Minibinder mutations against immunity protein 53

The target is immunity protein 53 from Hymenobacter, and the binder is a 76-residue minibinder.

Target sequence: MSIYVCGFVEISSLDEADWQTEYAWQSCLDIGSLGLGLGAESEILFGATKHPLEWVPVAQGRGLPAYLGALTARASTEAVEGGTAWGFTWITYEEIAQIDWQAYPHAEVDGRTYGWGLLFRLMHTLDNASKHQRLVVWLESF
Starting binder, the first template: SKKVTVDDFLEAFIEPVFNPDSKEKYKNLYKVAKKFLKQDSEELKELLKTLDKLFPEGTTASKIVKKLMEFVEKNS

The two are predicted to dock like this:
Amino acid sequence: MSIYVCGFVEISSLDEADWQTEYAWQSCLDIGSLGLGLGAESEILFGATKHPLEWVPVAQGRGLPAYLGALTARASTEAVEGGTAWGFTWITYEEIAQIDWQAYPHAEVDGRTYGWGLLFRLMHTLDNASKHQRLVVWLESF
Amino acid sequence: SKKVTVDDFLEAFIEPVFNPDSKEKYKNLYKVAKKFLKQDSEELKELLKTLDKLFPEGTTASKIVKKLMEFVEKNS
Repeated sequence: MSIYVCGFVEISSLDEADWQTEYAWQSCLDIGSLGLGLGAESEILFGATKHPLEWVPVAQGRGLPAYLGALTARASTEAVEGGTAWGFTWITYEEIAQIDWQAYPHAEVDGRTYGWGLLFRLMHTLDNASKHQRLVVWLESF
Repeated sequence: SKKVTVDDFLEAFIEPVFNPDSKEKYKNLYKVAKKFLKQDSEELKELLKTLDKLFPEGTTASKIVKKLMEFVEKNS
């Protein structure tokens, strides 16, 4: 049985004052397809690890946002109803971009064409084309 | 001359996603893709497979990825 980080990158053209409105967020990337396992990255971002925490996570336990992009809403509803999902949270790209990954010796983010490294490079590129991004996630067992 | 990076490719890729009517943006994407393919065909193929999984089916981005995968197949 393996634990994976599932969820979506969502984008918005609206300012933060309007984030809690219908249609504020659009599902952009399905990260569940990346095979993201537990590791230093999931611990630093969400506190998701099989071991005692070594670091204070940035975005642990925030739950699901009130309004979600359509695909995110469908997938998260299915995950909740399926009973095999936990650890629902979200993090903004602004928060991700402030993380100094070089301070974390086990994180393998830089220079990767796969996993978290590729995801963050793609989000960086999308940031030039979208006003705001967030990563909405949960854990699933398979 | 200079090596095409994953960042260079992603920058070129995103432009027609958000400017789907710009023939110039598509032309630049294929120029960059051709250089990347010559440089490391396996890295480009793996990158495209990952992008194909990330973008939901039916989106502009997904359609562009599928066309790039066809281009790579034809020119490999």

Whether a mutation strengthens, weakens or preserves binding is judged here by computation, and the structures are computed too; none of it is measured.

Round 1. What is the expected affinity change for the L10→Q variant? L10 sits on the binder's helix 1, where it packs against the target's R121, L122 and T125.
Result: A decrease, and a large one by prediction; the template stays as it is. Q10 keeps only the contact with the target's L122, while the binder's L54 and F55 each lose a contact nearby. A likely reason is that glutamine's polar end suits this greasy spot poorly.

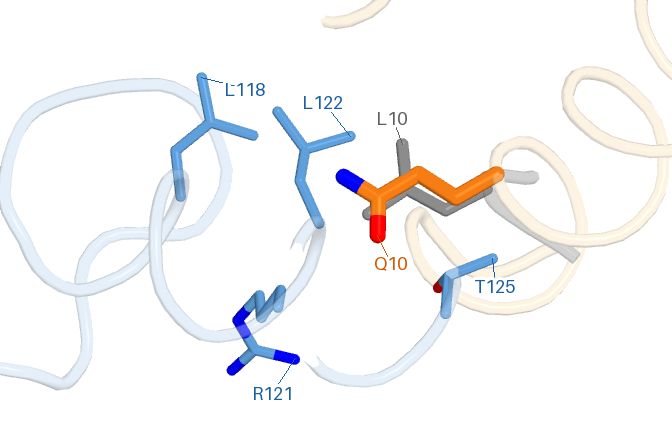
Close-up of L10→Q, with the old side chain in gray, the new one in orange and the target's L118, R121, L122 and T125 in blue. These views use one predicted model apiece and draw its polar contacts as dashes; a bond that most other predictions lack is treated as absent in the text.

Round 2. Say what D7→N together with K53→H does to the interaction with the target. On helix 1, D7 forms a salt bridge with the target's R121. On helix 3, K53 packs on the target's S33 and hydrogen-bonds to it through its own backbone.
Result: The pair is predicted to loosen the interaction, so the template is unchanged. N7 still hydrogen-bonds to R121, but without a charge to pair with the arginine's, which may be part of the loss. H53 touches S33 without the backbone hydrogen bond. The two mutations came together, so neither can be blamed alone.

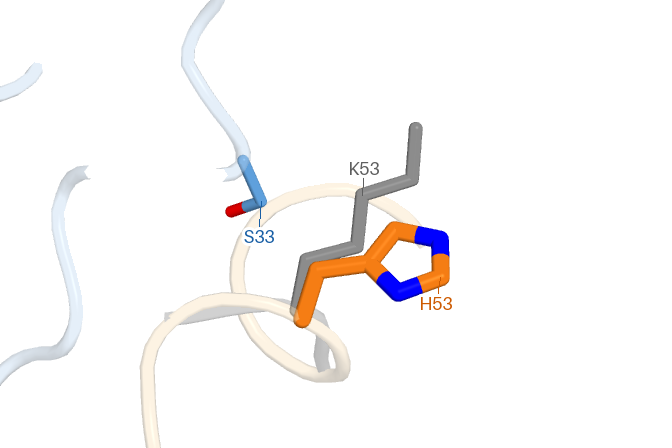
Close-up of K53→H beside the target's S33.

Round 3. Can I order F55→K without worrying about losing binding? F55 lies in the loop after helix 3, with its ring against the target's L29 and L122.
Result: No, binding likely drops, and by a wide margin in the prediction. The template keeps F55. The model cannot place K55 with any confidence, so no new contact can be claimed. Plausibly, a charged, flexible lysine is a poor replacement for an aromatic ring that packs on two leucines.

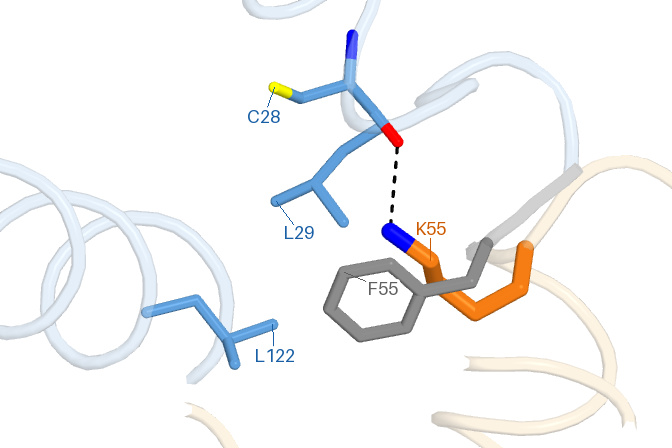
Close-up of F55→K with the target's C28, L29 and L122.

Round 4. Is L47→Y plus K53→H likely to be harmful to binding? L47, on helix 3, packs on the target's L118. K53 is the residue that meets S33 through both packing and a backbone hydrogen bond.
Result: Yes, likely very harmful, and neither mutation is kept. Y47 does gain something: its side chain hydrogen-bonds to the backbone of the target's T113, and it packs on T113 and L118. H53 keeps the backbone bond to S33 but loses the packing. Meanwhile L54 and F55 both lose contacts, perhaps because the larger tyrosine shifts its surroundings. The pair leaves the blame unassigned.

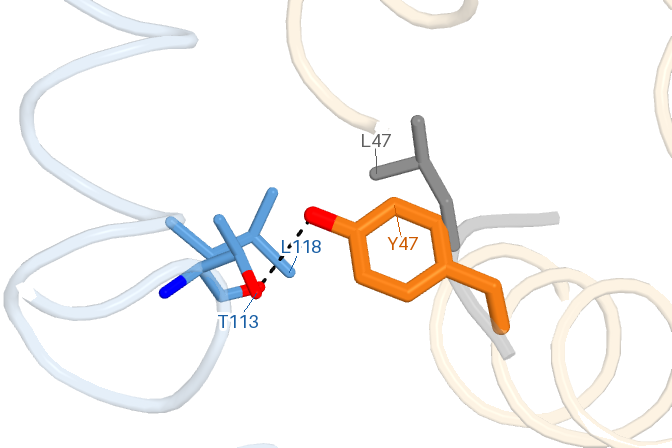
Close-up of L47→Y with the target's T113 and L118.

Round 5. Does L10→M combined with L54→K favour binding or disfavour it? L10 covers R121, L122 and T125 of the target. L54, on helix 3, packs on the target's L29 and L34 and shares a backbone-to-backbone hydrogen bond with D30.
Result: Disfavours it, strongly, according to the prediction; the template stands. Neither new side chain is placed reliably, so their contacts are unknown. Lysine brings a charge to a greasy patch, which may hurt, but the methionine changed at the same time and the two effects cannot be separated.

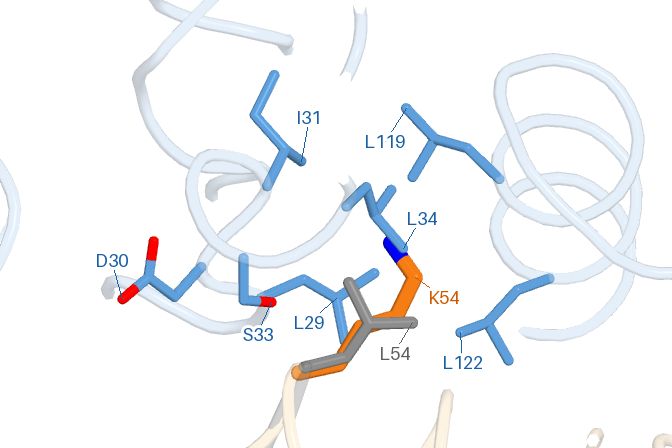
Close-up of L54→K, laid onto the earlier design's pose, with the target's L29, D30, I31, S33, L34, L119 and L122.

Round 6. What is the expected affinity change for the L10→I variant? The leucine being replaced touches the target's R121, L122 and T125, and isoleucine is just as greasy.
Result: A decrease, again predicted to be large, so L10 remains. I10 still packs on L122 and T125 but no longer on R121. The binder's L51 picks up L122 while F55 loses it. Since greasiness is preserved, the side chain's shape probably matters here as well.

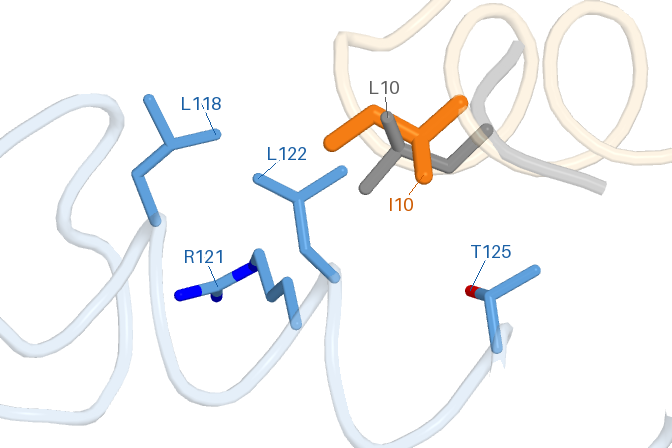
Close-up of L10→I with the target's L118, R121, L122 and T125.

Round 7. Say what E11→Q with D40→E does to the interaction. E11, on helix 1, only grazes the target's T125, and D40, in a loop, has no lasting contact with the target.
Result: It tightens the interaction, by prediction, and both mutations enter the template. The contacts hardly explain why: Q11 still only grazes T125, E40 touches nothing on the target, and K53 even loses its packing on S33. The gain belongs to the pair, not to either member.

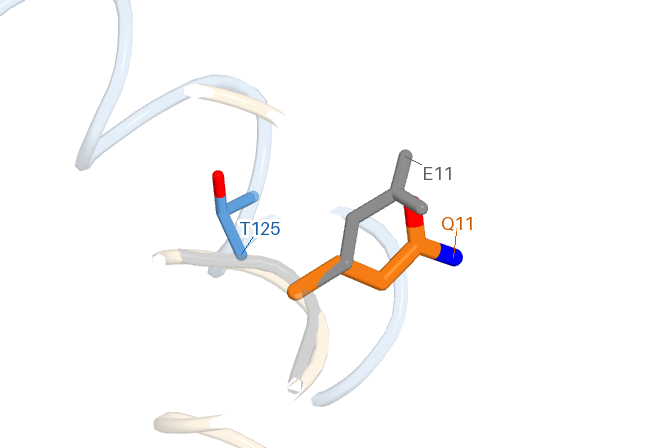
Close-up of E11→Q beside the target's T125.

Round 8. Can I order K53→Y without worrying about losing binding? In the updated template, K53 holds the target's S33 by a hydrogen bond from its backbone.
Result: No, binding likely drops, and the template keeps its lysine. Y53 packs on S33, but the backbone hydrogen bond is gone. That lost bond may account for the drop, with the added packing not enough to make up for it.

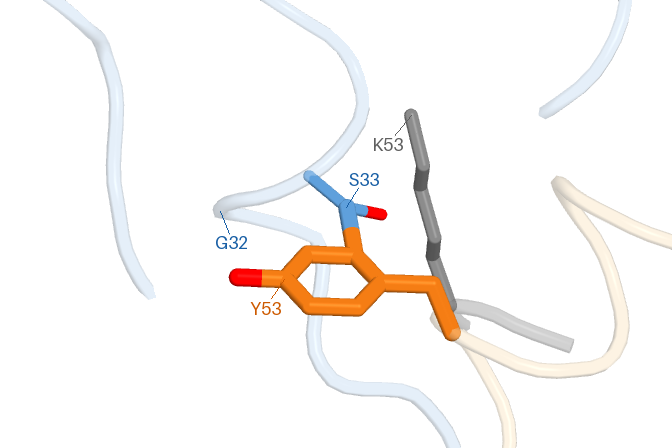
Close-up of K53→Y with the target's G32 and S33.

Round 9. Is L51→H plus L54→I likely to be harmful to binding? L51, on helix 3, packs on the target's L122. L54 packs on L34 and keeps its backbone-to-backbone bond with D30.
Result: Yes, likely harmful, with a large predicted loss, and both leucines stay. I54 looks well settled, touching L29 and L34 and retaining the bond to D30. H51 has only a faint contact with L122. The more polar histidine is therefore the likelier weak point, though the pair cannot prove it.

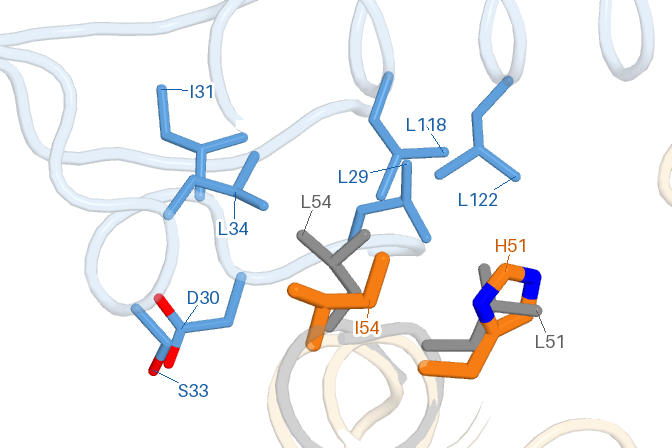
Close-up of L51→H and L54→I with the target's L29, D30, I31, S33, L34, L118 and L122.

Round 10. Does L47→F favour binding or disfavour it? L47 now packs on both T113 and L118 of the target.
Result: Disfavours it, the prediction says, and the template is unchanged. F47 reaches the same two residues. Around it, however, L10 loses R121, T50 loses L118, and K53 loses its backbone hydrogen bond to S33. The larger ring may be pushing its neighbours out of place.

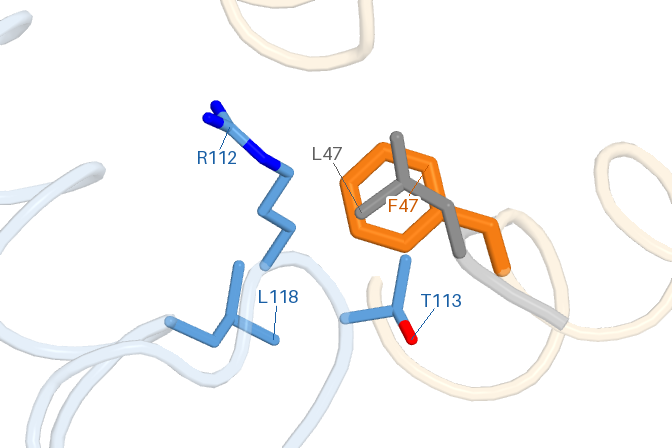
Close-up of L47→F with the target's R112, T113 and L118.

Round 11. What is the expected affinity change for the variant carrying L10→E and I14→H? Both residues are on helix 1: L10 packs on R121, L122 and T125 of the target, and I14 on T125 and L126.
Result: A decrease, predicted to be large; neither mutation is adopted. The model gives no trustworthy position for either new side chain. Putting a charged and a polar group where two greasy ones sat is a likely cause, though the share of each is unknown.

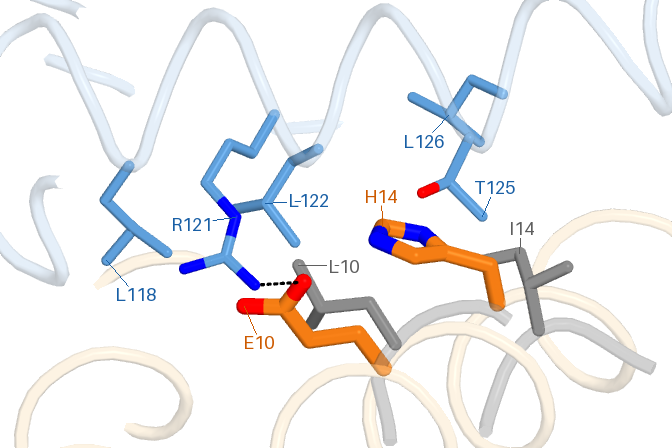
Close-up of L10→E and I14→H with the target's L118, R121, L122, T125 and L126.

Round 12. Say what L54→A with E70→K does to the interaction. L54 packs on the target's L34 and bonds to D30 backbone to backbone; E70, on helix 4, has no steady contact with the target.
Result: Nothing notable; the interaction is predicted to hold, and the template stays as it was. A54 keeps the bond to D30 and packs on L29 rather than L34, while K70 touches nothing on the target. The surviving backbone bond may help explain the tolerance, but one mutation could also be offsetting the other.

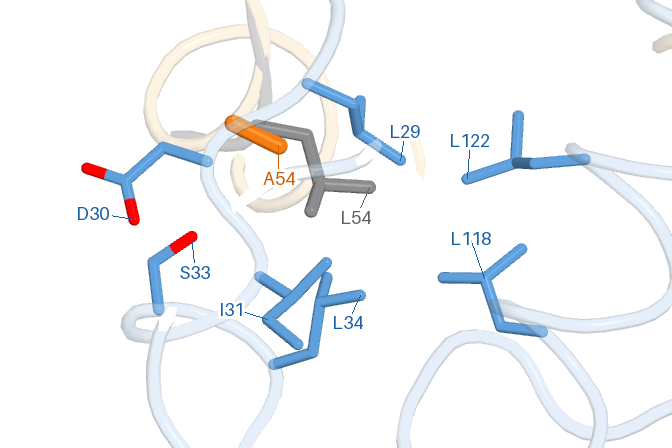
Close-up of L54→A with the target's L29, D30, I31, S33, L34, L118 and L122.

Round 13. Can I order F18→L without worrying about losing binding? F18, toward the end of helix 1, packs on the target's L126 and A129.
Result: No, binding likely drops, and heavily. The template keeps the phenylalanine. L18 still meets A129 but loses L126. Leucine is greasy too, so the probable shortfall is size: it fills less space than the aromatic ring.

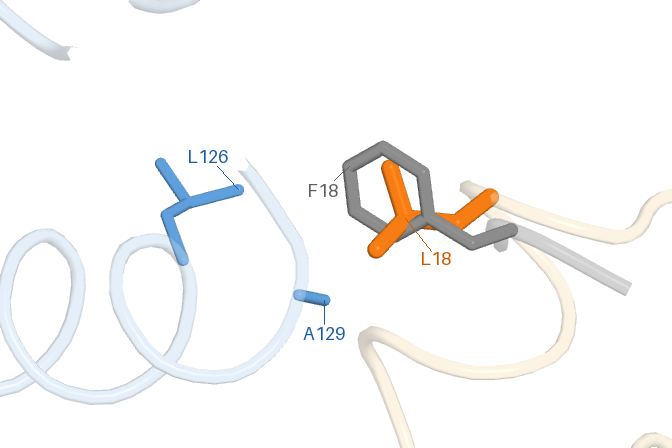
Close-up of F18→L with the target's L126 and A129.

Round 14. Is L51→W likely to be harmful to binding? L51 is the helix 3 leucine that packs on the target's L122.
Result: Yes, likely very harmful, so L51 stays. W51 has no dependable position in the model, and its contacts cannot be read. Tryptophan is much larger than leucine, and the site may have no room for it.

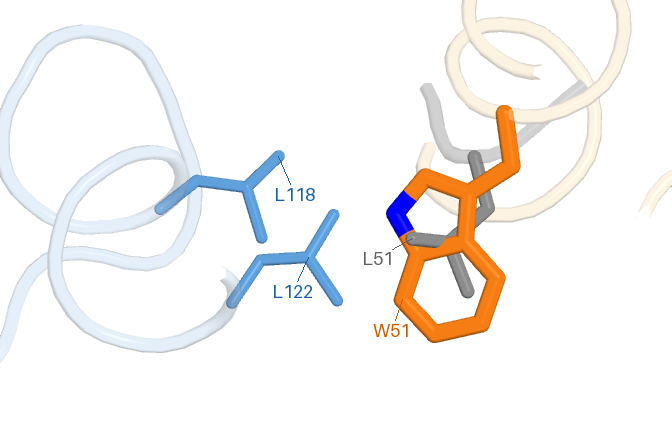
Close-up of L51→W with the target's L118 and L122.

Round 15. Does D7→W together with E43→Q favour binding or disfavour it? D7 forms the salt bridge with the target's R121, and E43, on helix 3, lightly touches R112 and T113.
Result: Disfavours it, by a wide predicted margin, and both acidic residues remain. Neither replacement is placed with confidence. Both mutations remove a negative charge near a target arginine, which plausibly costs binding, but the round does not show which matters more.

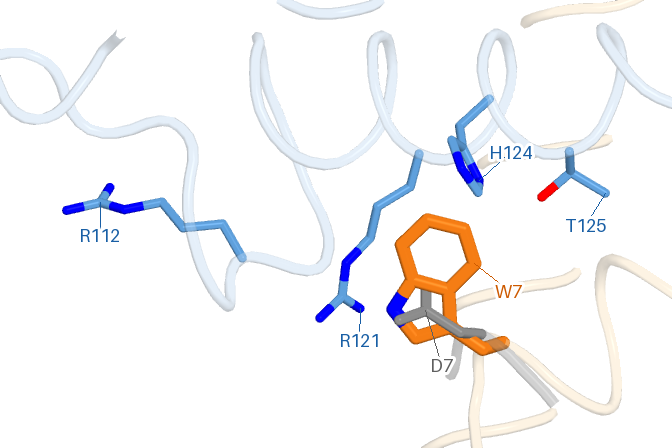
Close-up of D7→W with the target's R112, R121, H124 and T125.

Round 16. What is the expected affinity change for the L51→Y variant? The same leucine is in question, with its packing on the target's L122.
Result: A decrease, and a large one in the prediction; the template keeps L51. Y51 still packs on L122, so the listed contacts do not explain the loss. Tyrosine's extra bulk and polar hydroxyl are possible reasons.

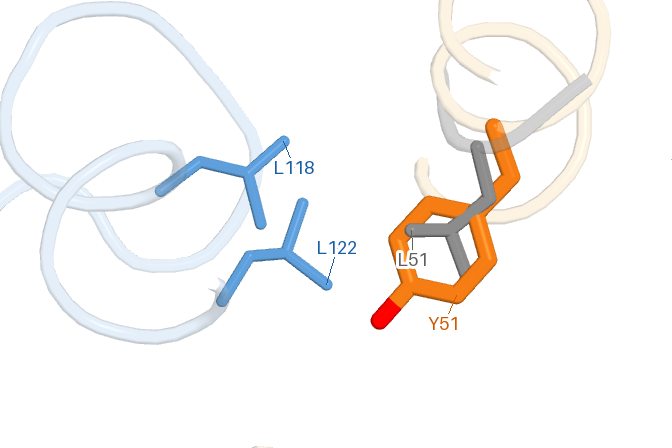
Close-up of L51→Y with the target's L118 and L122.

Round 17. Say what E15→D does to the interaction. E15 is on helix 1 and has no steady contact with the target; the mutation shortens the side chain and keeps its negative charge.
Result: It tightens the interaction, by prediction, and D15 joins the template. D15 itself touches nothing on the target. Elsewhere, Q11 now packs on T125 and K53 regains its packing on S33. Any influence must be indirect, and the contacts do not show how it arises.

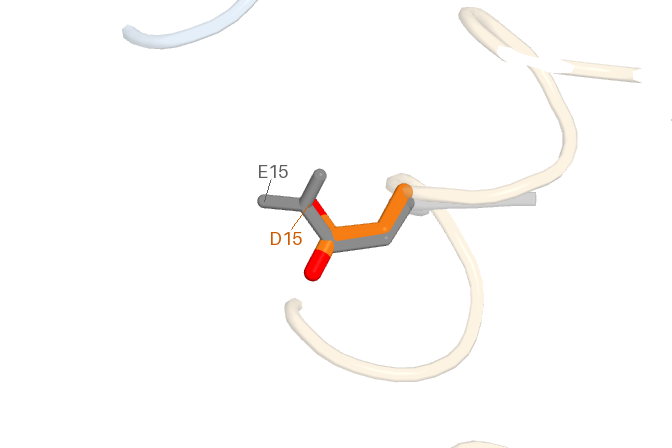
Close-up of E15→D, where no target residue is close enough to be drawn.

Which design comes out best overall? The one carrying E11→Q, D40→E and E15→D, predicted to bind far better than the starting binder.

Final binder: SKKVTVDDFLQAFIDPVFNPDSKEKYKNLYKVAKKFLKQESEELKELLKTLDKLFPEGTTASKIVKKLMEFVEKNS

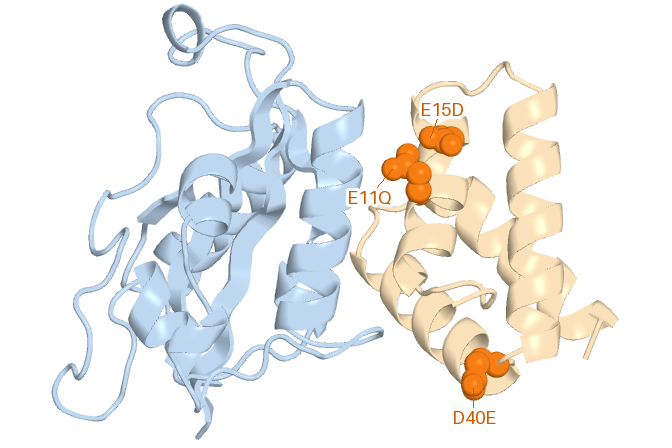
The whole final complex, target in pale blue and binder in pale orange, with the side chains that differ from the start as orange spheres.

What does this target want from a binder? The predictions favor a greasy helix 1 face against the target's R121, L122, T125, L126 and A129. Leucine is the best residue tried at 10, where even isoleucine falls well short, and phenylalanine is preferred to leucine at 18. I14 fits the same pattern, but it was only tested alongside a change at L10.

On helix 3, the predictions favor leucine at 47 and 51. Aromatic replacements do badly at both, although L47→Y was tried only with K53→H. Lysine at 53 is preferred to tyrosine, and histidine there appeared only in losing pairs. In the following loop, the aromatic F55 is strongly preferred to lysine. Position 54 looks more forgiving: alanine holds steady in company with E70→K, with the backbone bond to D30 intact.

Charge appears to matter too. An acidic residue at 7 suits the target's R121, and E43 forms a salt bridge with R112 in the final model, though every test of these two came within a pair. The predictions advise against polar or charged groups in the greasy centre. They also show that a larger side chain, or one that keeps its contacts, can still come with weaker predicted binding. Finally, positions with little or no direct contact are worth exploring: all three mutations in the final design began there.